Mutating a minibinder against a bacterial globin

The target was a globin, or possibly one domain of it, from a Rhodospirillaceae bacterium.

Target sequence: MSTDLDFEAVAEAFYAALFREAPDVERLFRDETNKTVMFVNALESISGLERGDPHFADFMAMLGQRHRDIGITQQHLKAGWTAFNEALDVGGGNLTLPRRQFYRDAFKKLVAAMNYDPDDLH

Starting minibinder sequence: PDLASLFFELLQVINYAMEVRVKTRGEDNSELYKKMVEVFRAIDRVKASGLDEEDVKELERLMDELRELVDRIEREYRERQ

Here is the predicted structure of the unmutated complex.
Amino acid sequence: MSTDLDFEAVAEAFYAALFREAPDVERLFRDETNKTVMFVNALESISGLERGDPHFADFMAMLGQRHRDIGITQQHLKAGWTAFNEALDVGGGNLTLPRRQFYRDAFKKLVAAMNYDPDDLH
Amino acid sequence: PDLASLFFELLQVINYAMEVRVKTRGEDNSELYKKMVEVFRAIDRVKASGLDEEDVKELERLMDELRELVDRIEREYRERQ
Repeated sequence: MSTDLDFEAVAEAFYAALFREAPDVERLFRDETNKTVMFVNALESISGLERGDPHFADFMAMLGQRHRDIGITQQHLKAGWTAFNEALDVGGGNLTLPRRQFYRDAFKKLVAAMNYDPDDLH
Repeated sequence: PDLASLFFELLQVINYAMEVRVKTRGEDNSELYKKMVEVFRAIDRVKASGLDEEDVKELERLMDELRELVDRIEREYRERQ
């Protein structure tokens, strides 16, 4: 796991922005949900895709289907993209421009692996 | 149990699995991913069958197996530290 990102601060900022941009998404989270762990797990999922493990690719596709089953739409992913970029600005601290782009590219890879459209985020 | 309760239980088990995956840096996770796919397929069957009793039991069994696998992975990682 990279140490150049304060994951707790970024996750906090991400969910605050996400729930502001897409309030209907907030109802999908229960009190016992550890949002920081979910956020960190999302970022770590990129390494599994890069290793080319076919079971991981299957898992990501099925996780994407679970999101669609509970009502997560492409429009929600647009809100997520906005929230993620804001979170990097607030909680990312001293990220270099290449490292910020690395994380933005990582988000797009997750979107693609979950069978949403990584080119329709803006 | 109803479908919503099963989904929440599944989400809890998956979140736990992903927490352990982060902690262990994904070193030996093909078995974990395979088990998670089996759980996802099982809940798809529960949805398709309208909560057929045998499908629900199989889903619950697989979720227990996933929880046990995750417990084992975390324990073995701690013992190596």

All structures described here were computed rather than measured, so every effect on binding is a prediction.

The first candidate had leucine in place of Glu19, methionine in place of Tyr33 and isoleucine in place of Met36. In the starting design, which served as the baseline, Glu19 lay against the target's Val37, Tyr33 against its His55 and Phe56, and Met36 against its Phe59. The candidate came out behind in the prediction. It could not be placed reliably on the target, so its contacts were unknown and no single mutation could be blamed.

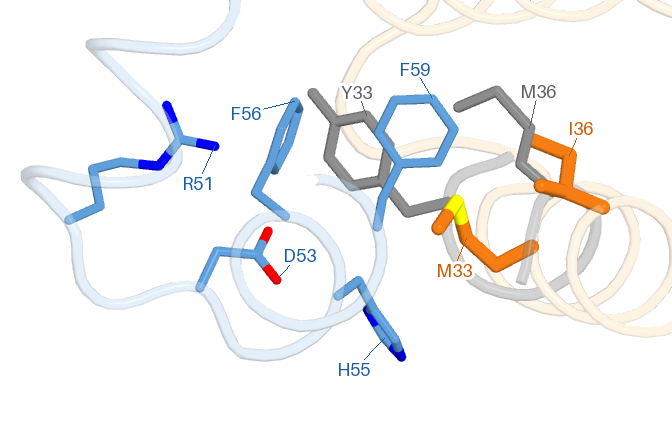
Methionine in place of Tyr33 and isoleucine in place of Met36 near target His55, Phe56 and Phe59, with old side chains gray, new ones orange and target residues blue. The close-ups each come from a single predicted structure, whose polar contacts are dashed; the discussion ignores those that don't recur across predictions.

The next combined threonine in place of Glu19, leucine in place of Tyr33 and methionine in place of Phe40, whose ring had rested on the target's Phe59, Met62, Leu63 and Arg66. Computed binding was about the same, and the baseline was kept. Thr19 made only glancing contact, and hydrogen bonds from binder Arg21 and Ser30 were lost. Leu33 and Met40, however, met the same partners as the rings they replaced, suggesting that other hydrophobic side chains could cover this surface.

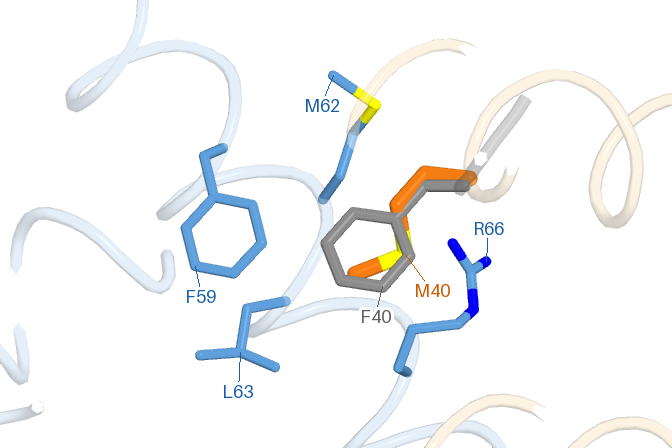
Methionine in place of Phe40, with target Phe59, Met62, Leu63 and Arg66.

Leucine was then tried in place of Gln12, which had grazed the target's Glu32. The mutation was predicted to be tolerated but was not retained. Leu12 found no lasting partner, so its added hydrophobic surface probably went unused.

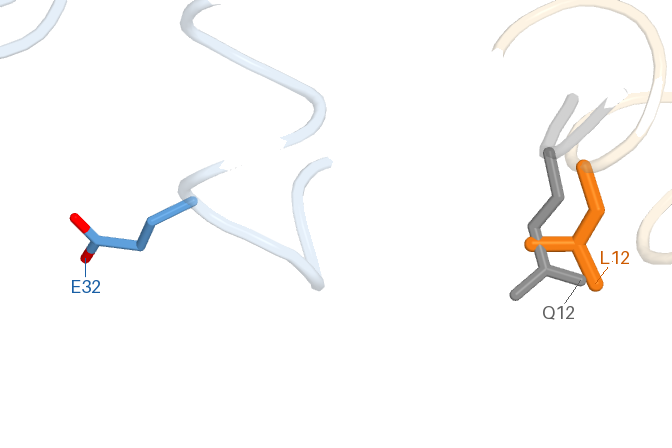
Leucine in place of Gln12, with target Glu32.

Another candidate carried valine in place of Gln12, isoleucine in place of Asn15 and arginine in place of Ser30. Asn15 had touched the target's Met38, and Ser30 had hydrogen-bonded to its Asp53. Predicted binding was weaker, and no dependable arrangement of the complex emerged. Two β-branched residues, which favor helices only weakly, and a bulky replacement for serine were possible liabilities, but their effects could not be separated.

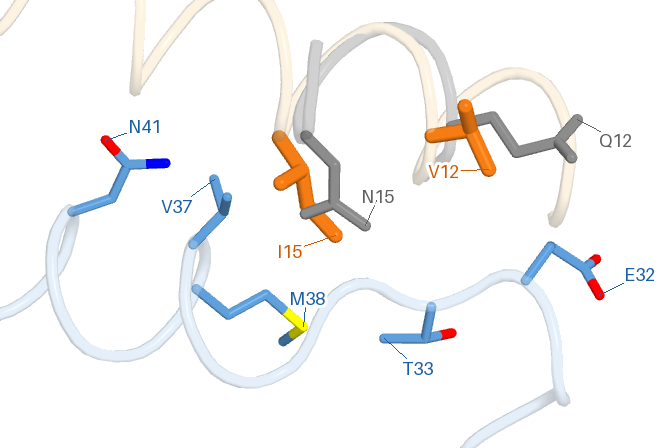
Isoleucine in place of Asn15 and valine in place of Gln12, laid onto the earlier pose near target Glu32, Thr33 and Met38.

Serine in place of Phe40 removed the ring that lay over the target's Phe59, Met62, Leu63 and Arg66. The candidate came out level in the prediction and the baseline stood. Ser40 still touched Met62 and now hydrogen-bonded to Arg66, while binder Ile14 also reached Met62. These contacts may have compensated for the lost packing.

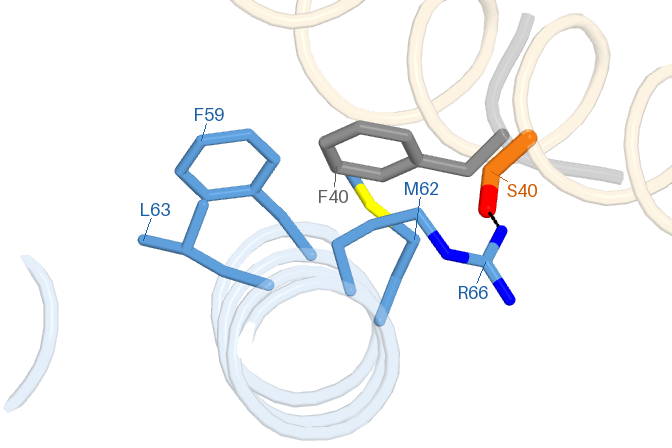
Serine in place of Phe40, with target Phe59, Met62, Leu63 and Arg66.

Tryptophan in place of Phe8, leucine in place of Asn15 and isoleucine in place of Arg25 were tested together. The old residues had met the target's Arg30, Met38 and, faintly, Met1, respectively. Computed binding hardly moved, and the set was dropped. Neither Trp8 nor Leu15 engaged the target consistently, though Ile25 settled against its Glu44. Greater hydrophobicity apparently offered little without a matching surface.

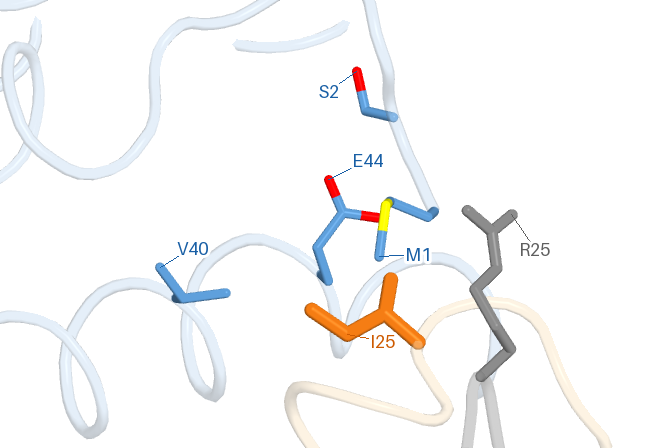
Isoleucine in place of Arg25, with target Met1, Val40 and Glu44.

The following candidate had isoleucine in place of Val22, a first-helix residue touching the target's Met1, Val40, Asn41 and Glu44. Predicted binding was essentially unchanged, and valine stayed. Ile22 kept Val40 and Asn41 but exchanged the other partners for target Val37, which suggested that the extra carbon shifted the packing without improving it.

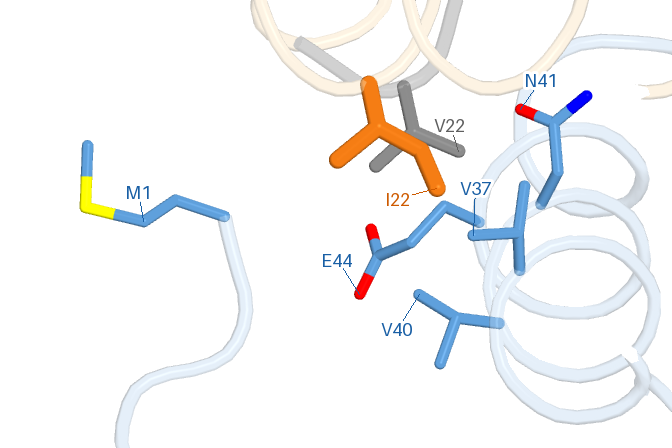
Isoleucine in place of Val22, with target Val37, Val40, Asn41 and Glu44.

Glycine was put in place of Asp44, which formed a salt bridge with the target's Arg66 but also sat near its like-charged Asp69. This was predicted to be tolerated, leaving the baseline as it was. The binder adopted a different pose, with Gly44 just brushing target Asp58. Losing an attraction and a repulsion together might have balanced out, although the change of pose made that reading uncertain.

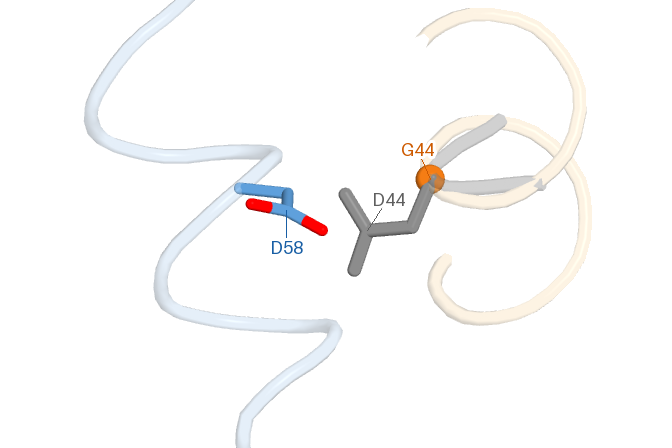
Glycine in place of Asp44 near target Asp58, with the old binder laid onto the new pose.

Next came methionine in place of Arg25, asparagine in place of Met36 and lysine in place of Phe40. Arg25 had scarcely reached the target, whereas Met36 and Phe40 both lay on its Phe59. The combination was predicted to be damaging and gave no trustworthy pose. Since serine had been tolerated at position 40, loss of that ring alone was an unlikely cause. A positive charge near target Arg66, or making both positions polar at once, may have mattered more.

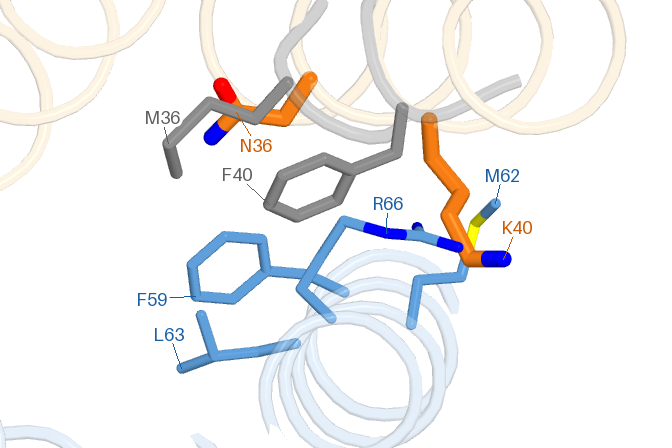
Lysine in place of Phe40 and asparagine in place of Met36, laid onto the earlier pose near target Phe59, Met62 and Arg66.

Glutamate in place of Leu10 altered a first-helix position that had no consistent contact with the target. Computed binding went up, and this candidate became the baseline. Glu10 formed a salt bridge with target Arg66, which binder Asp44 gave up, and binder Arg21 gained a hydrogen bond to the backbone of target Asn41. The longer acid on the first helix was plausibly a better-placed partner for the arginine.

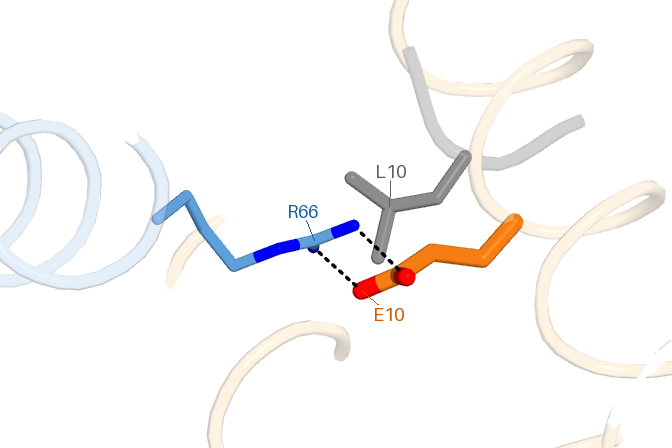
Glutamate in place of Leu10, with target Arg66.

Glutamate was next placed at the site of Arg41, which in the new baseline paired with the target's Asp58 and leaned on its Met62. The candidate came out behind in the prediction and was discarded. Glu41 kept the Met62 contact but could not pair with another acid, so the missing salt bridge was the likely cost. Binder Arg21 also lost its new backbone hydrogen bond.

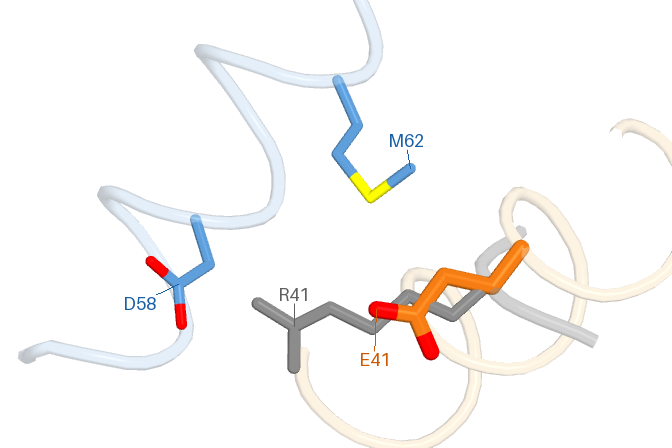
Glutamate in place of Arg41, with target Asp58 and Met62.

A further candidate had alanine in place of Leu11, leucine in place of Met18 and arginine in place of Glu60. Leu11 had skimmed the target's Glu32, Met18 had touched its Asn41 and Phe59, and Glu60, on the third helix, had no regular partner. Predicted binding was stronger, and all three mutations entered the baseline. Leu18 lay against target Met38 and Asn41, while Ala11 and Arg60 made no persistent contact. Salt bridges also appeared from binder Arg21 to target Glu44 and from binder Asp28 to target Arg51. A slight reseating of the binder could explain the gain, but no mutation was tested alone.

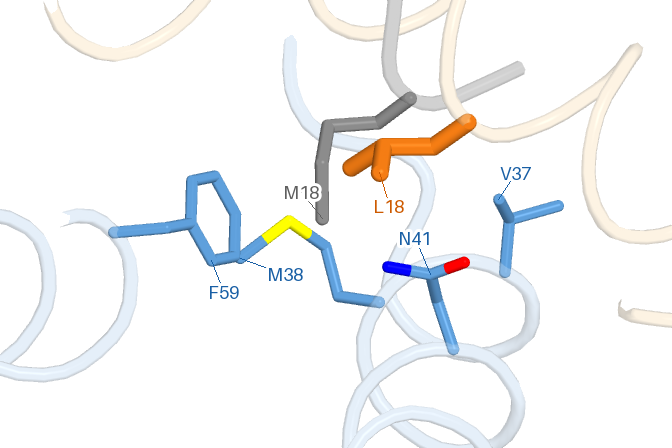
Leucine in place of Met18, with target Met38, Asn41 and Phe59.

Tryptophan in place of Phe8 was then paired with glutamate in place of Ser30. Phe8 by now only grazed the target's Glu32, and Ser30 still hydrogen-bonded to its Asp53. Computed binding went down, and neither mutation was kept. Trp8 reached target Arg30, and Glu30 hydrogen-bonded to target His55 but brought its negative charge close to Asp53. Because Trp8 had appeared in an earlier neutral candidate, this repulsion was the more likely cause.

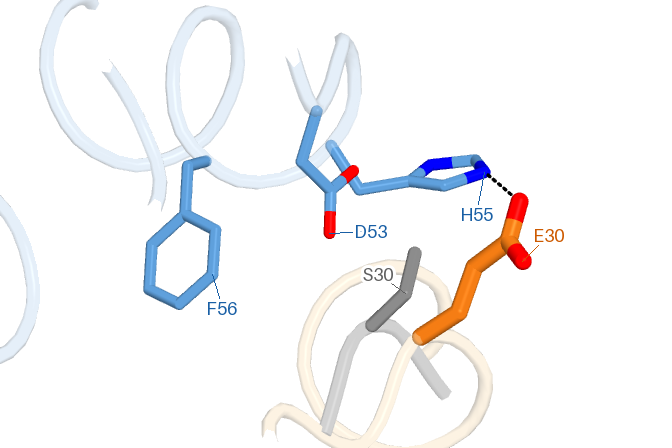
Glutamate in place of Ser30, with target Asp53, His55 and Phe56.

The next set comprised serine in place of Leu18, leucine in place of Asp28 and tyrosine in place of Phe40. Leu18 had packed against the target's Met38 and Asn41, Asp28 had paired with its Arg51, and Phe40 had covered its Phe59, Met62 and Arg66. The candidate came out far behind in the prediction and was set aside. Ser18 offered only a backbone hydrogen bond to Asn41, Leu28 touched target Gly48 and Arg51 with no charge to pair, and Tyr40 missed Phe59. The salt bridges of binder Glu10 and Arg21 vanished too, suggesting a disturbance across the interface.

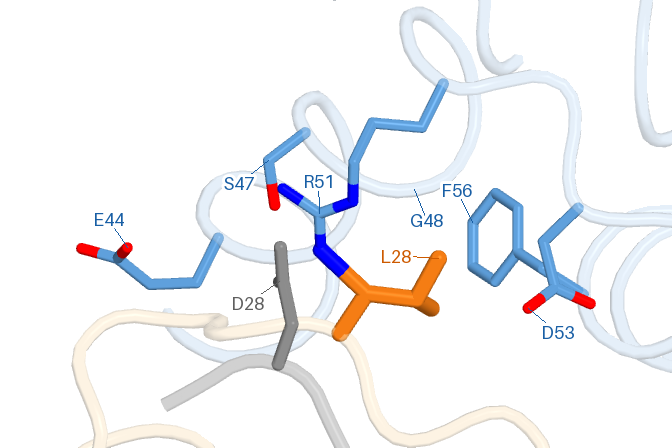
Leucine in place of Asp28, with target Gly48, Arg51 and Asp53.

Tyrosine in place of Phe40 was then examined alone, against the same target Phe59, Met62 and Arg66. It was predicted to be tolerated, without displacing the baseline. Tyr40 preserved the contacts of phenylalanine, so the preceding large loss probably involved Ser18, Leu28 or both.

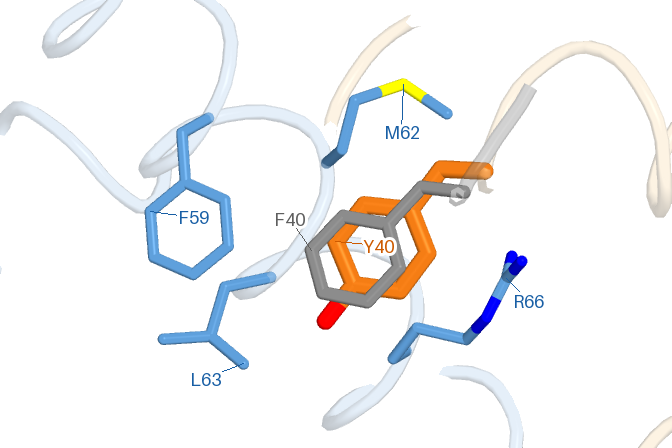
Tyrosine in place of Phe40, with target Phe59, Met62 and Arg66.

Leucine in place of Val22 was combined with histidine in place of Asn29. Val22 had rested on the target's Val40 and Asn41, while Asn29, in a loop, had barely reached its Phe56. Predicted binding was far stronger, and the pair was carried into a new baseline. Leu22 kept the same partners, and His29 hydrogen-bonded to target Glu50. Binder Arg21 gained a salt bridge to Glu50 and a hydrogen bond to target Ser45, and binder Asn15 bonded to the backbone of target Asn34, although Asp28 lost its pairing with Arg51. The new polar network and leucine's greater preference for helices may both have contributed, but neither mutation was isolated.

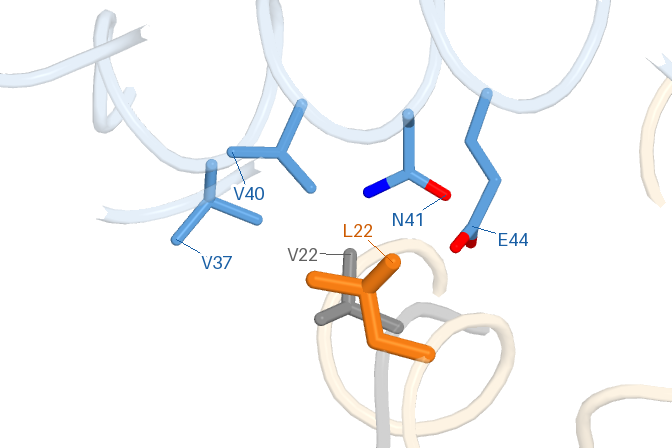
Leucine in place of Val22, with target Val40 and Asn41.

Aspartate was tried in place of Ala11, which now touched the target's Glu32. Computed binding stayed about level, and alanine was retained. Asp11 formed a salt bridge with target Arg30 but sat near the like-charged Glu32, and binder Arg41 lost its bridge to target Asp58. Gains and losses appeared to cancel.

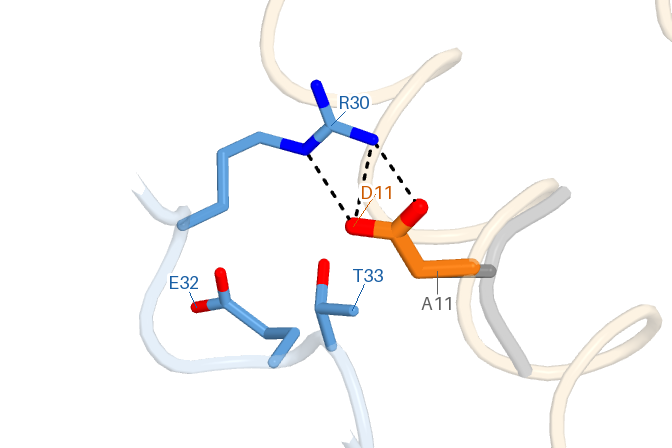
Aspartate in place of Ala11, with target Arg30 and Glu32.

The best design overall therefore differed from the start by Glu10, Ala11, Leu18, Leu22, His29 and Arg60. It came out far ahead of the start in the prediction, with a confidently modeled interface.

Final sequence: PDLASLFFEEAQVINYALEVRLKTRGEDHSELYKKMVEVFRAIDRVKASGLDEEDVKELRRLMDELRELVDRIEREYRERQ

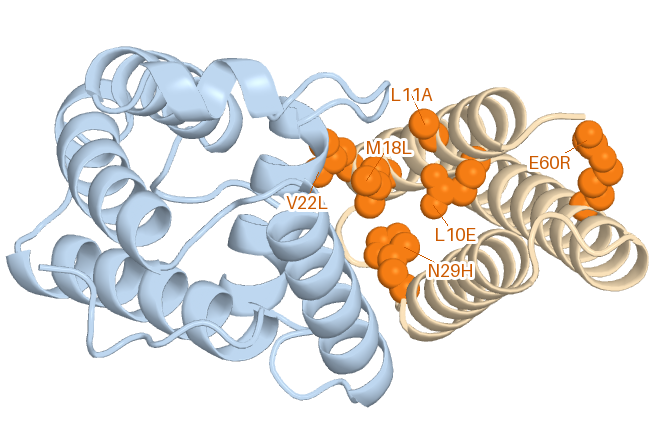
The final complex, with the target pale blue, the binder pale orange and side chains that differ from the start as orange spheres.

The predictions favored a binder with hydrophobic packing from two helices, bordered by complementary charges. On the first helix, leucines at positions 18 and 22 suited the target's Met38, Val40 and Asn41. On the second, Tyr33, Met36, Val37 and Phe40 covered the patch around target Phe56, Phe59 and Met62, although position 40 also tolerated tyrosine, serine and, in combination, methionine. The clearest single-residue preferences were glutamate at binder position 10, facing target Arg66, and arginine at 41, facing target Asp58. The best model also set binder Arg21 and Arg25 against the target's acidic Glu8, Glu44 and Glu50, and the hydrogen-bond donors His29 and Ser30 against its Glu50 and Asp53.

The predictions argued against acids at binder positions 30 and 41, where the target was itself acidic. Less certainly, since these came only in combinations, they disfavored replacing Met36 or shrinking Leu18 to serine. Extra hydrophobic bulk at positions 8, 12 and 15 brought no predicted benefit.